# Mutating a nanobody against a YCII-related domain

Our target was a YCII-related domain-containing protein from Actinomycetes.

Target sequence: MRYCLLMHYQEGTEVGLTEEDMAPAMAAFQQYADDLSAAGVLIDTEVLESVVATTTVTAHSGTPEIQDGPFADTKEKLGGIFVIEVDNLDEALKWAQRNPANGWGWIEIRPVARTYAADRGWYNP

Starting nanobody, numbered sequentially along the chain: QLQLVESGGGLVQAGGSMRLSCAASRNIYLYEVGWHRQAPGKQRELVAKITPISTYYADSVKGRFTISRDNTKNTVYLQMNSLKVEDTAVYYCAATVYGGTEEYWGQGTQVTVSS

Co-folded model of the target and the binder:
Amino acid sequence: MRYCLLMHYQEGTEVGLTEEDMAPAMAAFQQYADDLSAAGVLIDTEVLESVVATTTVTAHSGTPEIQDGPFADTKEKLGGIFVIEVDNLDEALKWAQRNPANGWGWIEIRPVARTYAADRGWYNP
Amino acid sequence: QLQLVESGGGLVQAGGSMRLSCAASRNIYLYEVGWHRQAPGKQRELVAKITPISTYYADSVKGRFTISRDNTKNTVYLQMNSLKVEDTAVYYCAATVYGGTEEYWGQGTQVTVSS
Repeated sequence: MRYCLLMHYQEGTEVGLTEEDMAPAMAAFQQYADDLSAAGVLIDTEVLESVVATTTVTAHSGTPEIQDGPFADTKEKLGGIFVIEVDNLDEALKWAQRNPANGWGWIEIRPVARTYAADRGWYNP
Repeated sequence: QLQLVESGGGLVQAGGSMRLSCAASRNIYLYEVGWHRQAPGKQRELVAKITPISTYYADSVKGRFTISRDNTKNTVYLQMNSLKVEDTAVYYCAATVYGGTEEYWGQGTQVTVSS
């Protein structure tokens, strides 16, 4: 089964962290990603830019609109994602509990309903 | 290189209060910071731990000890109230990143509780 591990935390720039201050956490994420890859369960991972870099697009008002920033203003932001392939939720929980972002944030585990491949279209993973 | 320096230890009478400080050489926001203690002839034990989102206390100190943090001073505190003779130990500050492999330790500060 495929799961998204969604990392939510207060952004380092909002709490005054420098790049040097974040380096130990980046090292822990390197090890975490390497462990997932060595176990053969890592599908993809992305760490996002700050929400300040966000552009939001909608046509909810009836015409296309483009806005600077996120559509929702929250204290904790979506900061990144791990996509993993494991047998069940119990296995996904074990990996989520090892995620370094537990130290200053929350890990949301969401099962993947559908995924896309160019040669298959949409399918159940 | 993260450096940790403990201070605030000394002699105190049973029932008294004391505040320990752990000063860090750089920002420790992303670290788990813990106070450990080692009494003579005993193993080192975790007493309290703080992260940006949580605190932990050993059962032996719950309700008596409070861990806190001042990020502007890169300092973690242990407020110790209702002190008992059995709280006598060397108290160490330690820091690690959750899921990381490196641990940083201070040199320790002696706390002696007299009856």

Every structure and binding change here came from computation, and none was measured.

## Round 1

We began with R26S+Y29T+Y98D, and the result was a large loss of predicted affinity. In the starting nanobody, our first baseline, Arg26 of CDR1 lay against target Glu20, and Tyr29 against target Val15 and Leu17. Over in CDR3, Tyr98 hydrogen-bonded to the target's Gln97 backbone and covered its Asn99, Pro100, Asn102 and Gly103.

The variant could not be placed reliably. Shrinking all three side chains plausibly removed too much contact surface.

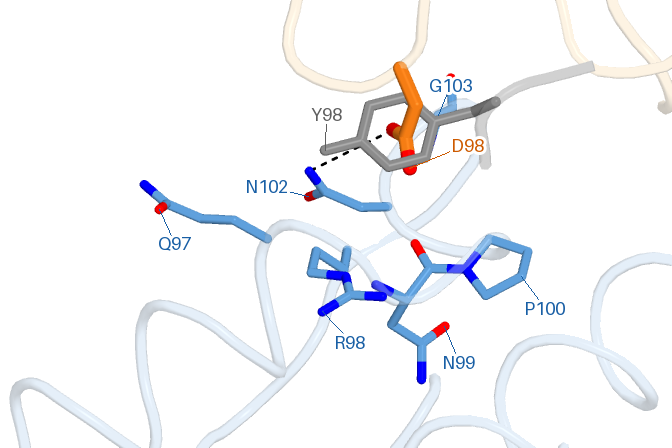
Y98D beside target Gln97, Pro100 and Gly103, with the old side chain gray, the new one orange and target residues blue. These views use one predicted model apiece and draw its polar contacts as dashes; the description keeps to bonds found in a majority of the models.

## Round 2

There was reason to expect that I53R+T55A+T96K left binding neither stronger nor weaker. Ile53, in CDR2, had rested on target Trp104, Gly105 and Trp106. Arginine kept the Trp106 contact and hydrogen-bonded to the Gly105 backbone, while binder Asn27 gained backbone bonds to target Val15 and Gly16. Perhaps polar gains offset lost packing. Binder positions 55 and 96 made no lasting contact either way, and the baseline stood.

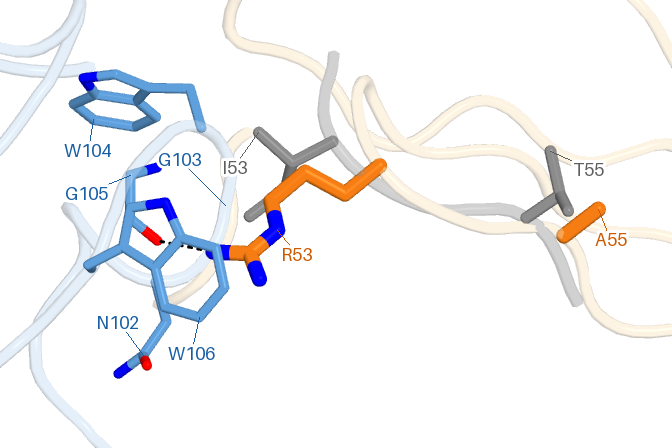
I53R and T55A, shown with target Trp104, Gly105 and Trp106.

## Round 3

With Y29W+Y98N, the prediction was that affinity would increase. The larger ring of Trp29 kept target Val15 and Leu17 and also reached Gln10 and Trp104. Asn98 gave up much of the tyrosine's footprint, but bonded to the target's Pro100 backbone and still touched Gly103. Binder Asn27 picked up backbone bonds to target Val15 and Gly16.

Tryptophan's reach offered an appealing explanation, although the two mutations were not separated. Both went into the baseline.

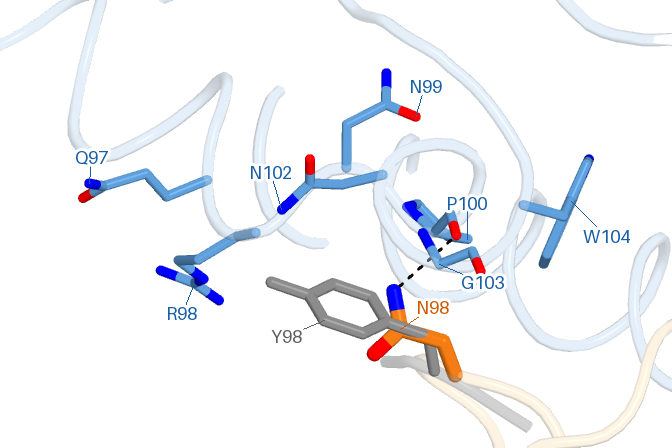
Y98N near target Gln97, Pro100 and Gly103.

## Round 4

Against the target, Y31F+G99K+G100V was computed to perform far worse than the baseline. Binder Tyr31 had only grazed target Pro24, and the CDR3 glycines had just brushed target Ala28. No dependable pose emerged, and such faint contacts did not explain the loss. One possibility was that branched Val100 restricted a loop that needed glycine's flexibility.

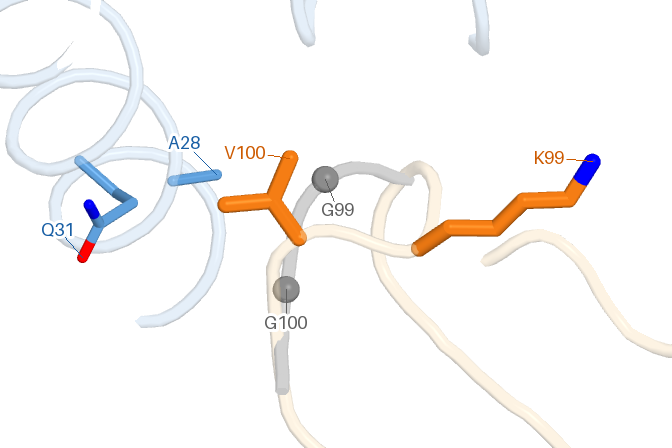
G100V and G99K with target Ala28 and Gln31.

## Round 5

With L30V+N98V+G99Y in place, the modelled target was engaged better than by the baseline. Where Gly99 had offered almost nothing, tyrosine lay against target Gln31, Tyr32, Asp35, Arg98 and Pro100, and hydrogen-bonded to Asp35. A broad ring with a polar tip seemed well suited to this partly charged surface spanning two helices.

Val30 kept target Ala25 and Trp104 and exchanged Leu17 for Met22. Val98 rested on target Pro100 without asparagine's hydrogen bond, and binder Asn27 lost its backbone bonds. All three mutations were carried forward.

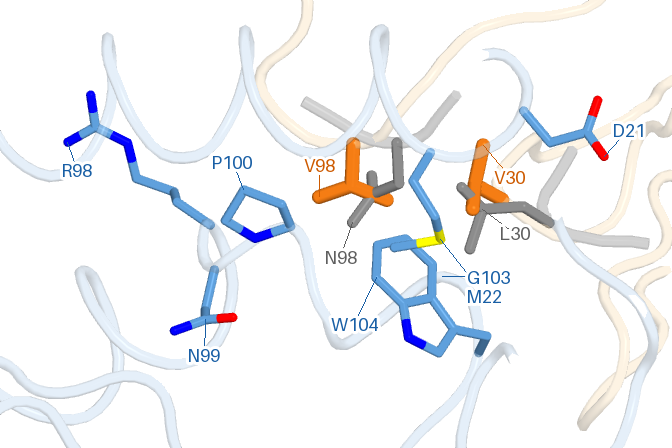
L30V and N98V with target Met22, Pro100 and Trp104.

## Round 6

Our model suggested that W29Y+V30M+Y99G severely hindered recognition. Tyr29 kept most of tryptophan's partners and hydrogen-bonded to target Gln10, while Met30 added target Leu17, so CDR1 looked well attached. Gly99, however, abandoned target Gln31, Tyr32 and Asp35, making the missing ring the likeliest cause. Binder Thr51 and Val97 also lost target Gly103 and Pro24, respectively.

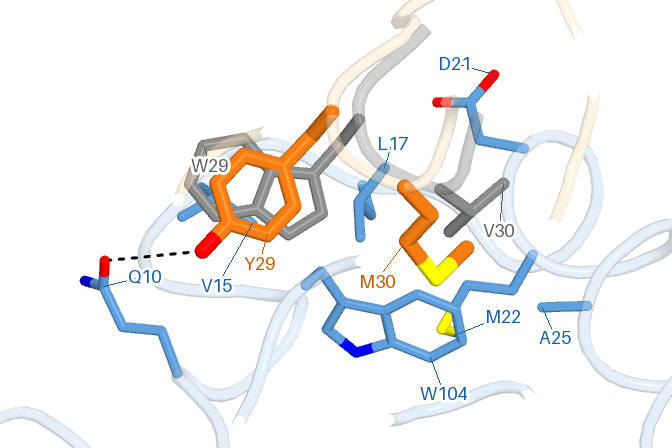
V30M and W29Y among target Gln10, Leu17, Met22 and Trp104.

## Round 7

P52L+Y99H brought a steep drop in predicted affinity. Leu52, in CDR2, stayed on target Trp104 and, having the amide hydrogen that proline lacks, could form a backbone bond with target Gly103. His99 still bonded to target Asp35 but no longer packed against it or Pro100. These modest changes hardly explained so large a drop, though the smaller ring or the loss of proline's rigidity may have mattered.

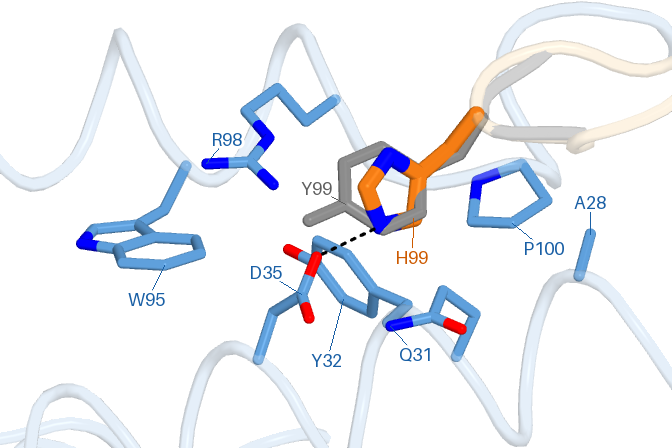
Y99H with target Gln31, Tyr32, Asp35 and Arg98.

## Round 8

R26K+T51Y was expected to make binding much weaker. Arg26 had formed salt bridges with target Glu20 and Asp21. Lysine carried the same charge, yet only skimmed Glu20, perhaps because it lacked arginine's broad, forked tip. Tyr51 touched target Gly103 as threonine had, adding bulk to CDR2 without finding a new partner. Either mutation could have been responsible.

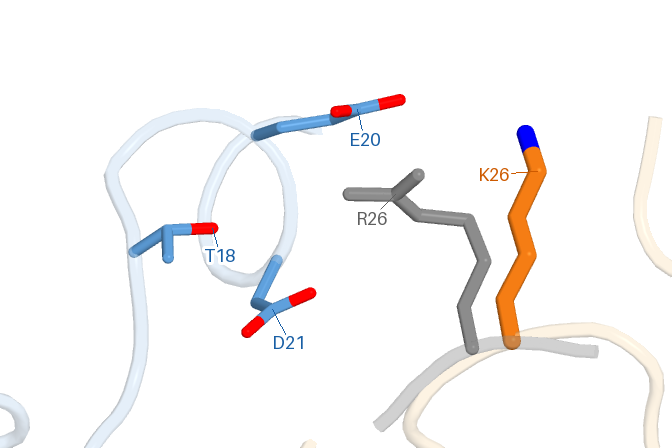
R26K beside target Glu20 and Asp21.

## Round 9

Given V30F+Y99G, affinity was predicted to decrease. Phe30 added target Leu17 to valine's hydrophobic partners, but Gly99 kept only glancing contact with target Arg98 and Pro100. Binder Arg26 also lost its salt bridge to target Glu20. An extra ring in CDR1 apparently could not make up for those losses.

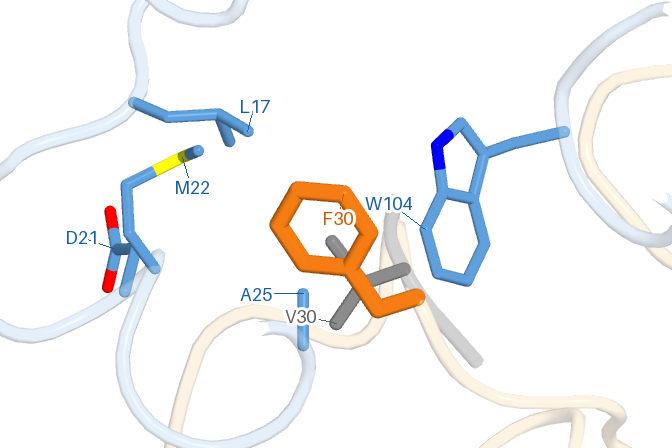
V30F among target Leu17, Met22, Ala25 and Trp104.

## Round 10

The V98I+Y99N variant performed worse than the baseline in the calculations. Ile98 spread from target Pro100 to Arg98 and Asn102. Asn99 retained target Tyr32 and Pro100 and bonded to Arg98, but let go of Gln31 and Asp35. A short polar side chain seemed a poor substitute for tyrosine's reach, and the round 5 design remained the baseline.

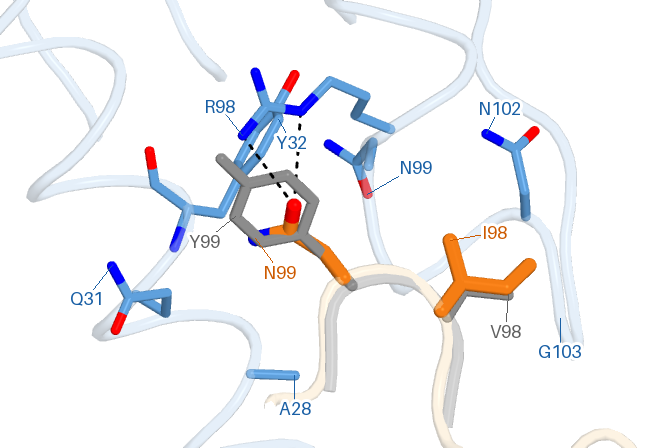
Y99N and V98I with target Gln31, Tyr32, Arg98 and Asn102.

## Round 11

With I53V+V97I, predicted engagement of the target improved on the baseline. Val53 still sat on target Trp104, Gly105 and Trp106, and Ile97, in CDR3, still met target Pro24. Elsewhere, binder Asn27 regained its bond to the target's Val15 backbone, while binder Tyr31 slipped off Pro24.

The contacts gave no clear explanation; one carbon fewer here and one more there may simply have fitted better. This became the new baseline.

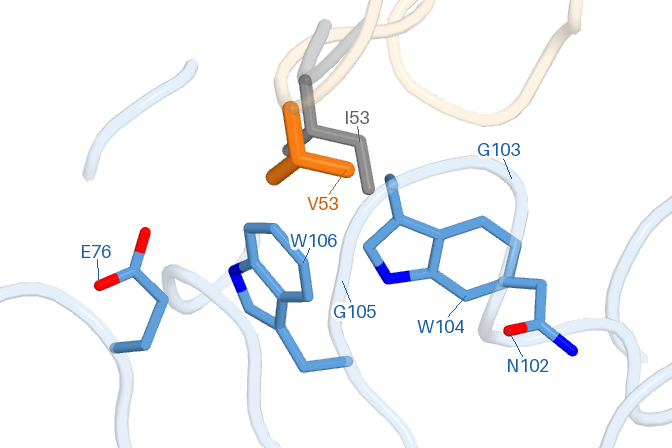
I53V against target Trp104, Gly105 and Trp106.

## Round 12

The model indicated that W29Y+Y99G hindered recognition. Tyr29 held target Val15, Leu17 and Trp104 but missed Gln10, and Gly99 was left with a faint touch on target Arg98. Binder Asn27 also came away from target Val15 and Leu17. Both reversions shed contact surface, so both may have contributed.

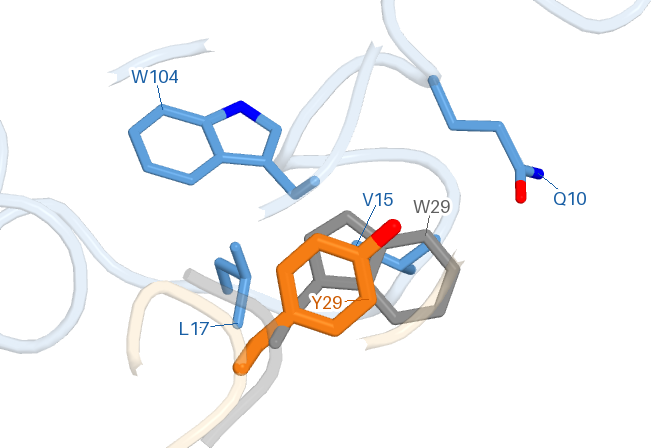
W29Y with target Gln10, Val15, Leu17 and Trp104.

## Round 13

For T51F+Y99Q, the outcome was a heavy loss of predicted affinity. Thr51 had been next to target Gly103, and Tyr99 had spanned the patch around target Tyr32 and Asp35. With no trustworthy pose for the variant, we could only infer why: phenylalanine may have crowded the target's loop, or flexible glutamine may have failed to replace a flat ring.

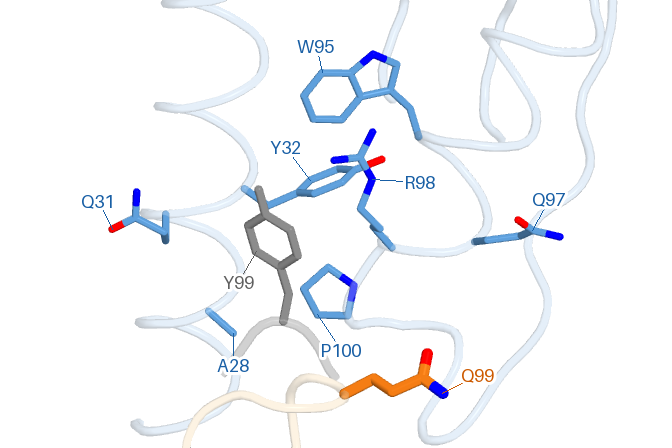
Y99Q, laid onto the earlier design's pose, with target Gln31, Tyr32, Arg98 and Pro100.

## Round 14

There were grounds to expect far weaker binding from R26Y+V30E. Tyrosine could not reproduce Arg26's salt bridge with target Glu20. Glutamate, meanwhile, put a charge where Val30 had met target Met22, Ala25 and Trp104, and burying a charge among nonpolar groups is usually costly. Both explanations remained inferences, since the variant's placement was uncertain.

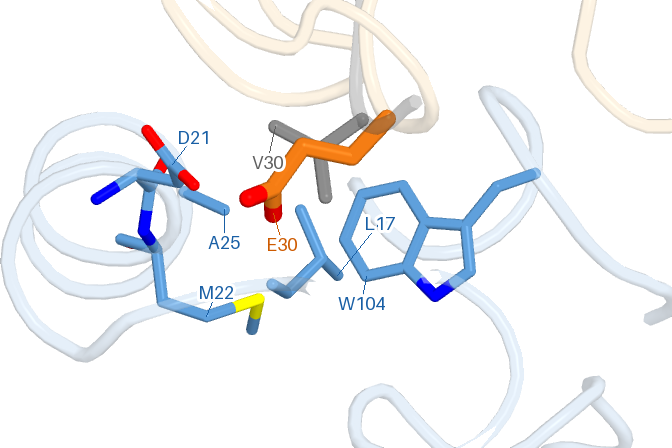
V30E, overlaid on the earlier design's pose, near target Met22, Ala25 and Trp104.

## Round 15

In the case of V53R+V98Y, affinity was forecast to fall sharply. Arg53 bonded to the target's Gly105 backbone but left Trp104. Tyr98 kept valine's partners, added target Gln97 and Asn99, and bonded to the Gln97 backbone.

That looked generous, but binder Thr51 lost target Gly103, and Tyr99 lost its packing against target Asp35. The bulkier residues may have gained their contacts at their neighbours' expense.

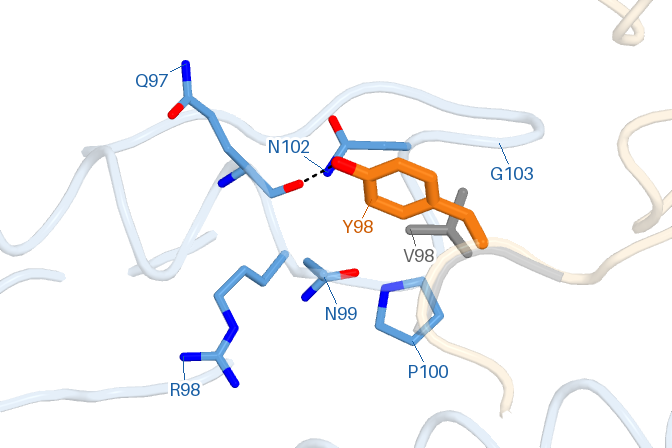
V98Y alongside target Gln97, Arg98, Pro100 and Asn102.

## Round 16

W29N+V98N fared far worse than the baseline in the model. Asn29 still touched target Val15 and Leu17 but fell short of Gln10 and Trp104. Asn98 bonded to the backbones of target Gln97 and Asn99, keeping Pro100 while losing Arg98 and Asn102. Because Asn98 had been part of the round 3 gain, suspicion fell more on losing the tryptophan.

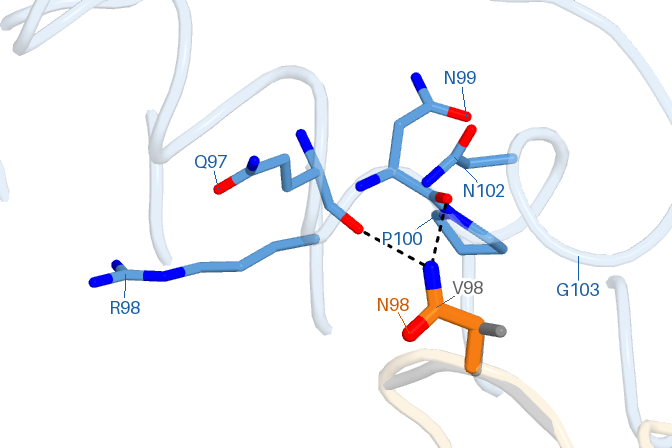
V98N near target Gln97, Asn99 and Pro100.

## Round 17

With V30F+Y99G, now made on the round 11 baseline, predicted engagement was again worse. As in round 9, Phe30 added target Leu17 while Gly99 vacated the patch around target Tyr32 and Asp35. This time binder Arg26 kept its salt bridge, which strengthened the case that the missing tyrosine mattered.

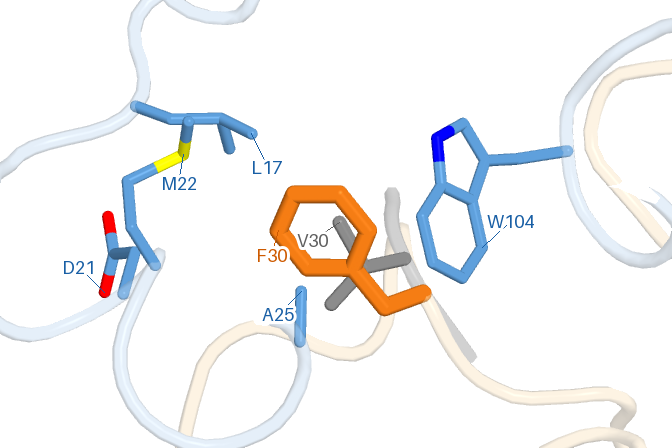
V30F with target Leu17, Met22, Ala25 and Trp104.

## Round 18

Our model suggested that T51A+Y99F greatly impaired recognition. Phenylalanine preserved Tyr99's ring but lacked the hydroxyl suited to bonding with target Asp35, and alanine trimmed the side chain beside target Gly103. It was tempting to blame tyrosine's lost hydroxyl, but with two mutations and no convincing pose, the question stayed open.

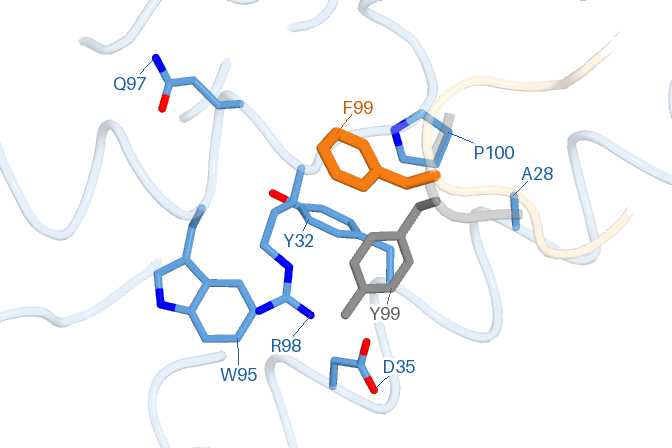
Y99F with target Tyr32, Asp35, Arg98 and Pro100.

## Round 19

W29Y+V53R+I97V gave a large loss in predicted affinity. Tyr29 hydrogen-bonded to target Gln10 and kept its hydrophobic partners. Arg53 traded target Trp104 for bonds to Asn102 and Gly105, and Val97 added target Ala25 to Pro24. The contacts did not readily explain the loss, especially as the round 2 variant had carried all three residues and matched its own baseline.

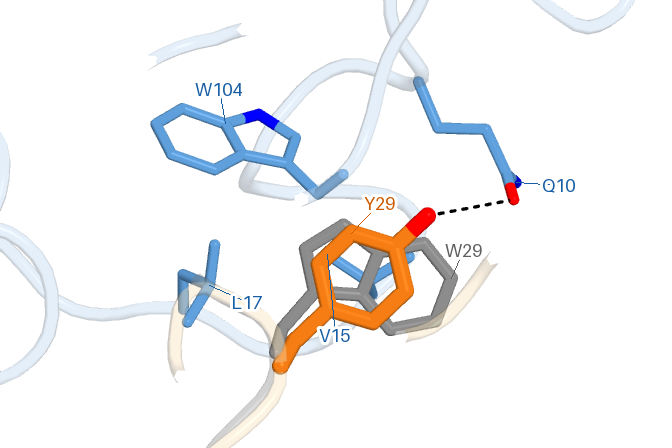
W29Y beside target Gln10, Val15, Leu17 and Trp104.

## What the predictions favored

The best design came from round 11 and carried Y29W+L30V+I53V+V97I+Y98V+G99Y. Its interface was modelled with confidence, and it was predicted to bind far better than the starting nanobody.

Final sequence: QLQLVESGGGLVQAGGSMRLSCAASRNIWVYEVGWHRQAPGKQRELVAKITPVSTYYADSVKGRFTISRDNTKNTVYLQMNSLKVEDTAVYYCAATIVYGTEEYWGQGTQVTVSS

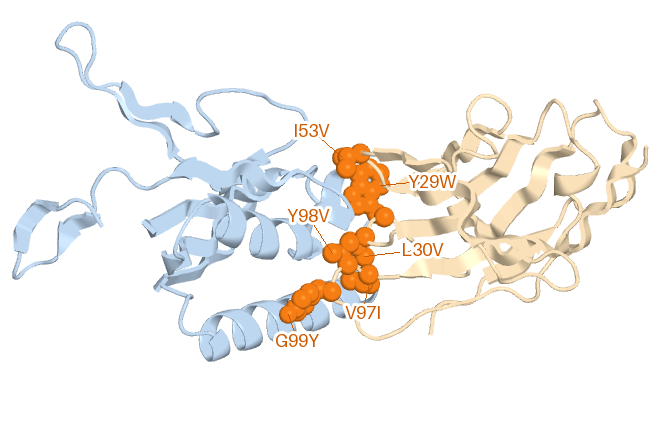
The whole final complex, with the target pale blue, the binder pale orange and side chains that differ from the start as orange spheres.

So what did this target want? In CDR1, the predictions favored Arg26 paired with target Glu20, Asn27 bonded to the target's Val15 backbone, a large aromatic Trp29 reaching from target Val15 to Trp104, and a compact, nonpolar Val30. In CDR2, they favored modestly sized Thr51, Pro52 and Val53 along target Gly103 to Trp106.

In CDR3, they favored aliphatic Ile97 and Val98 against target Pro24 and Pro100, and Tyr99 packed by target Tyr32 and bonded to Asp35. Every variant that replaced this tyrosine fared worse, although each also carried another mutation.

The changes to avoid, all judged in combination, were shrinking binder residue 29 or 99, replacing Arg26, and putting a charge at 30 or a bulky ring at 51. Extra hydrogen bonds did not reliably improve predicted binding, particularly when they came at the price of packing.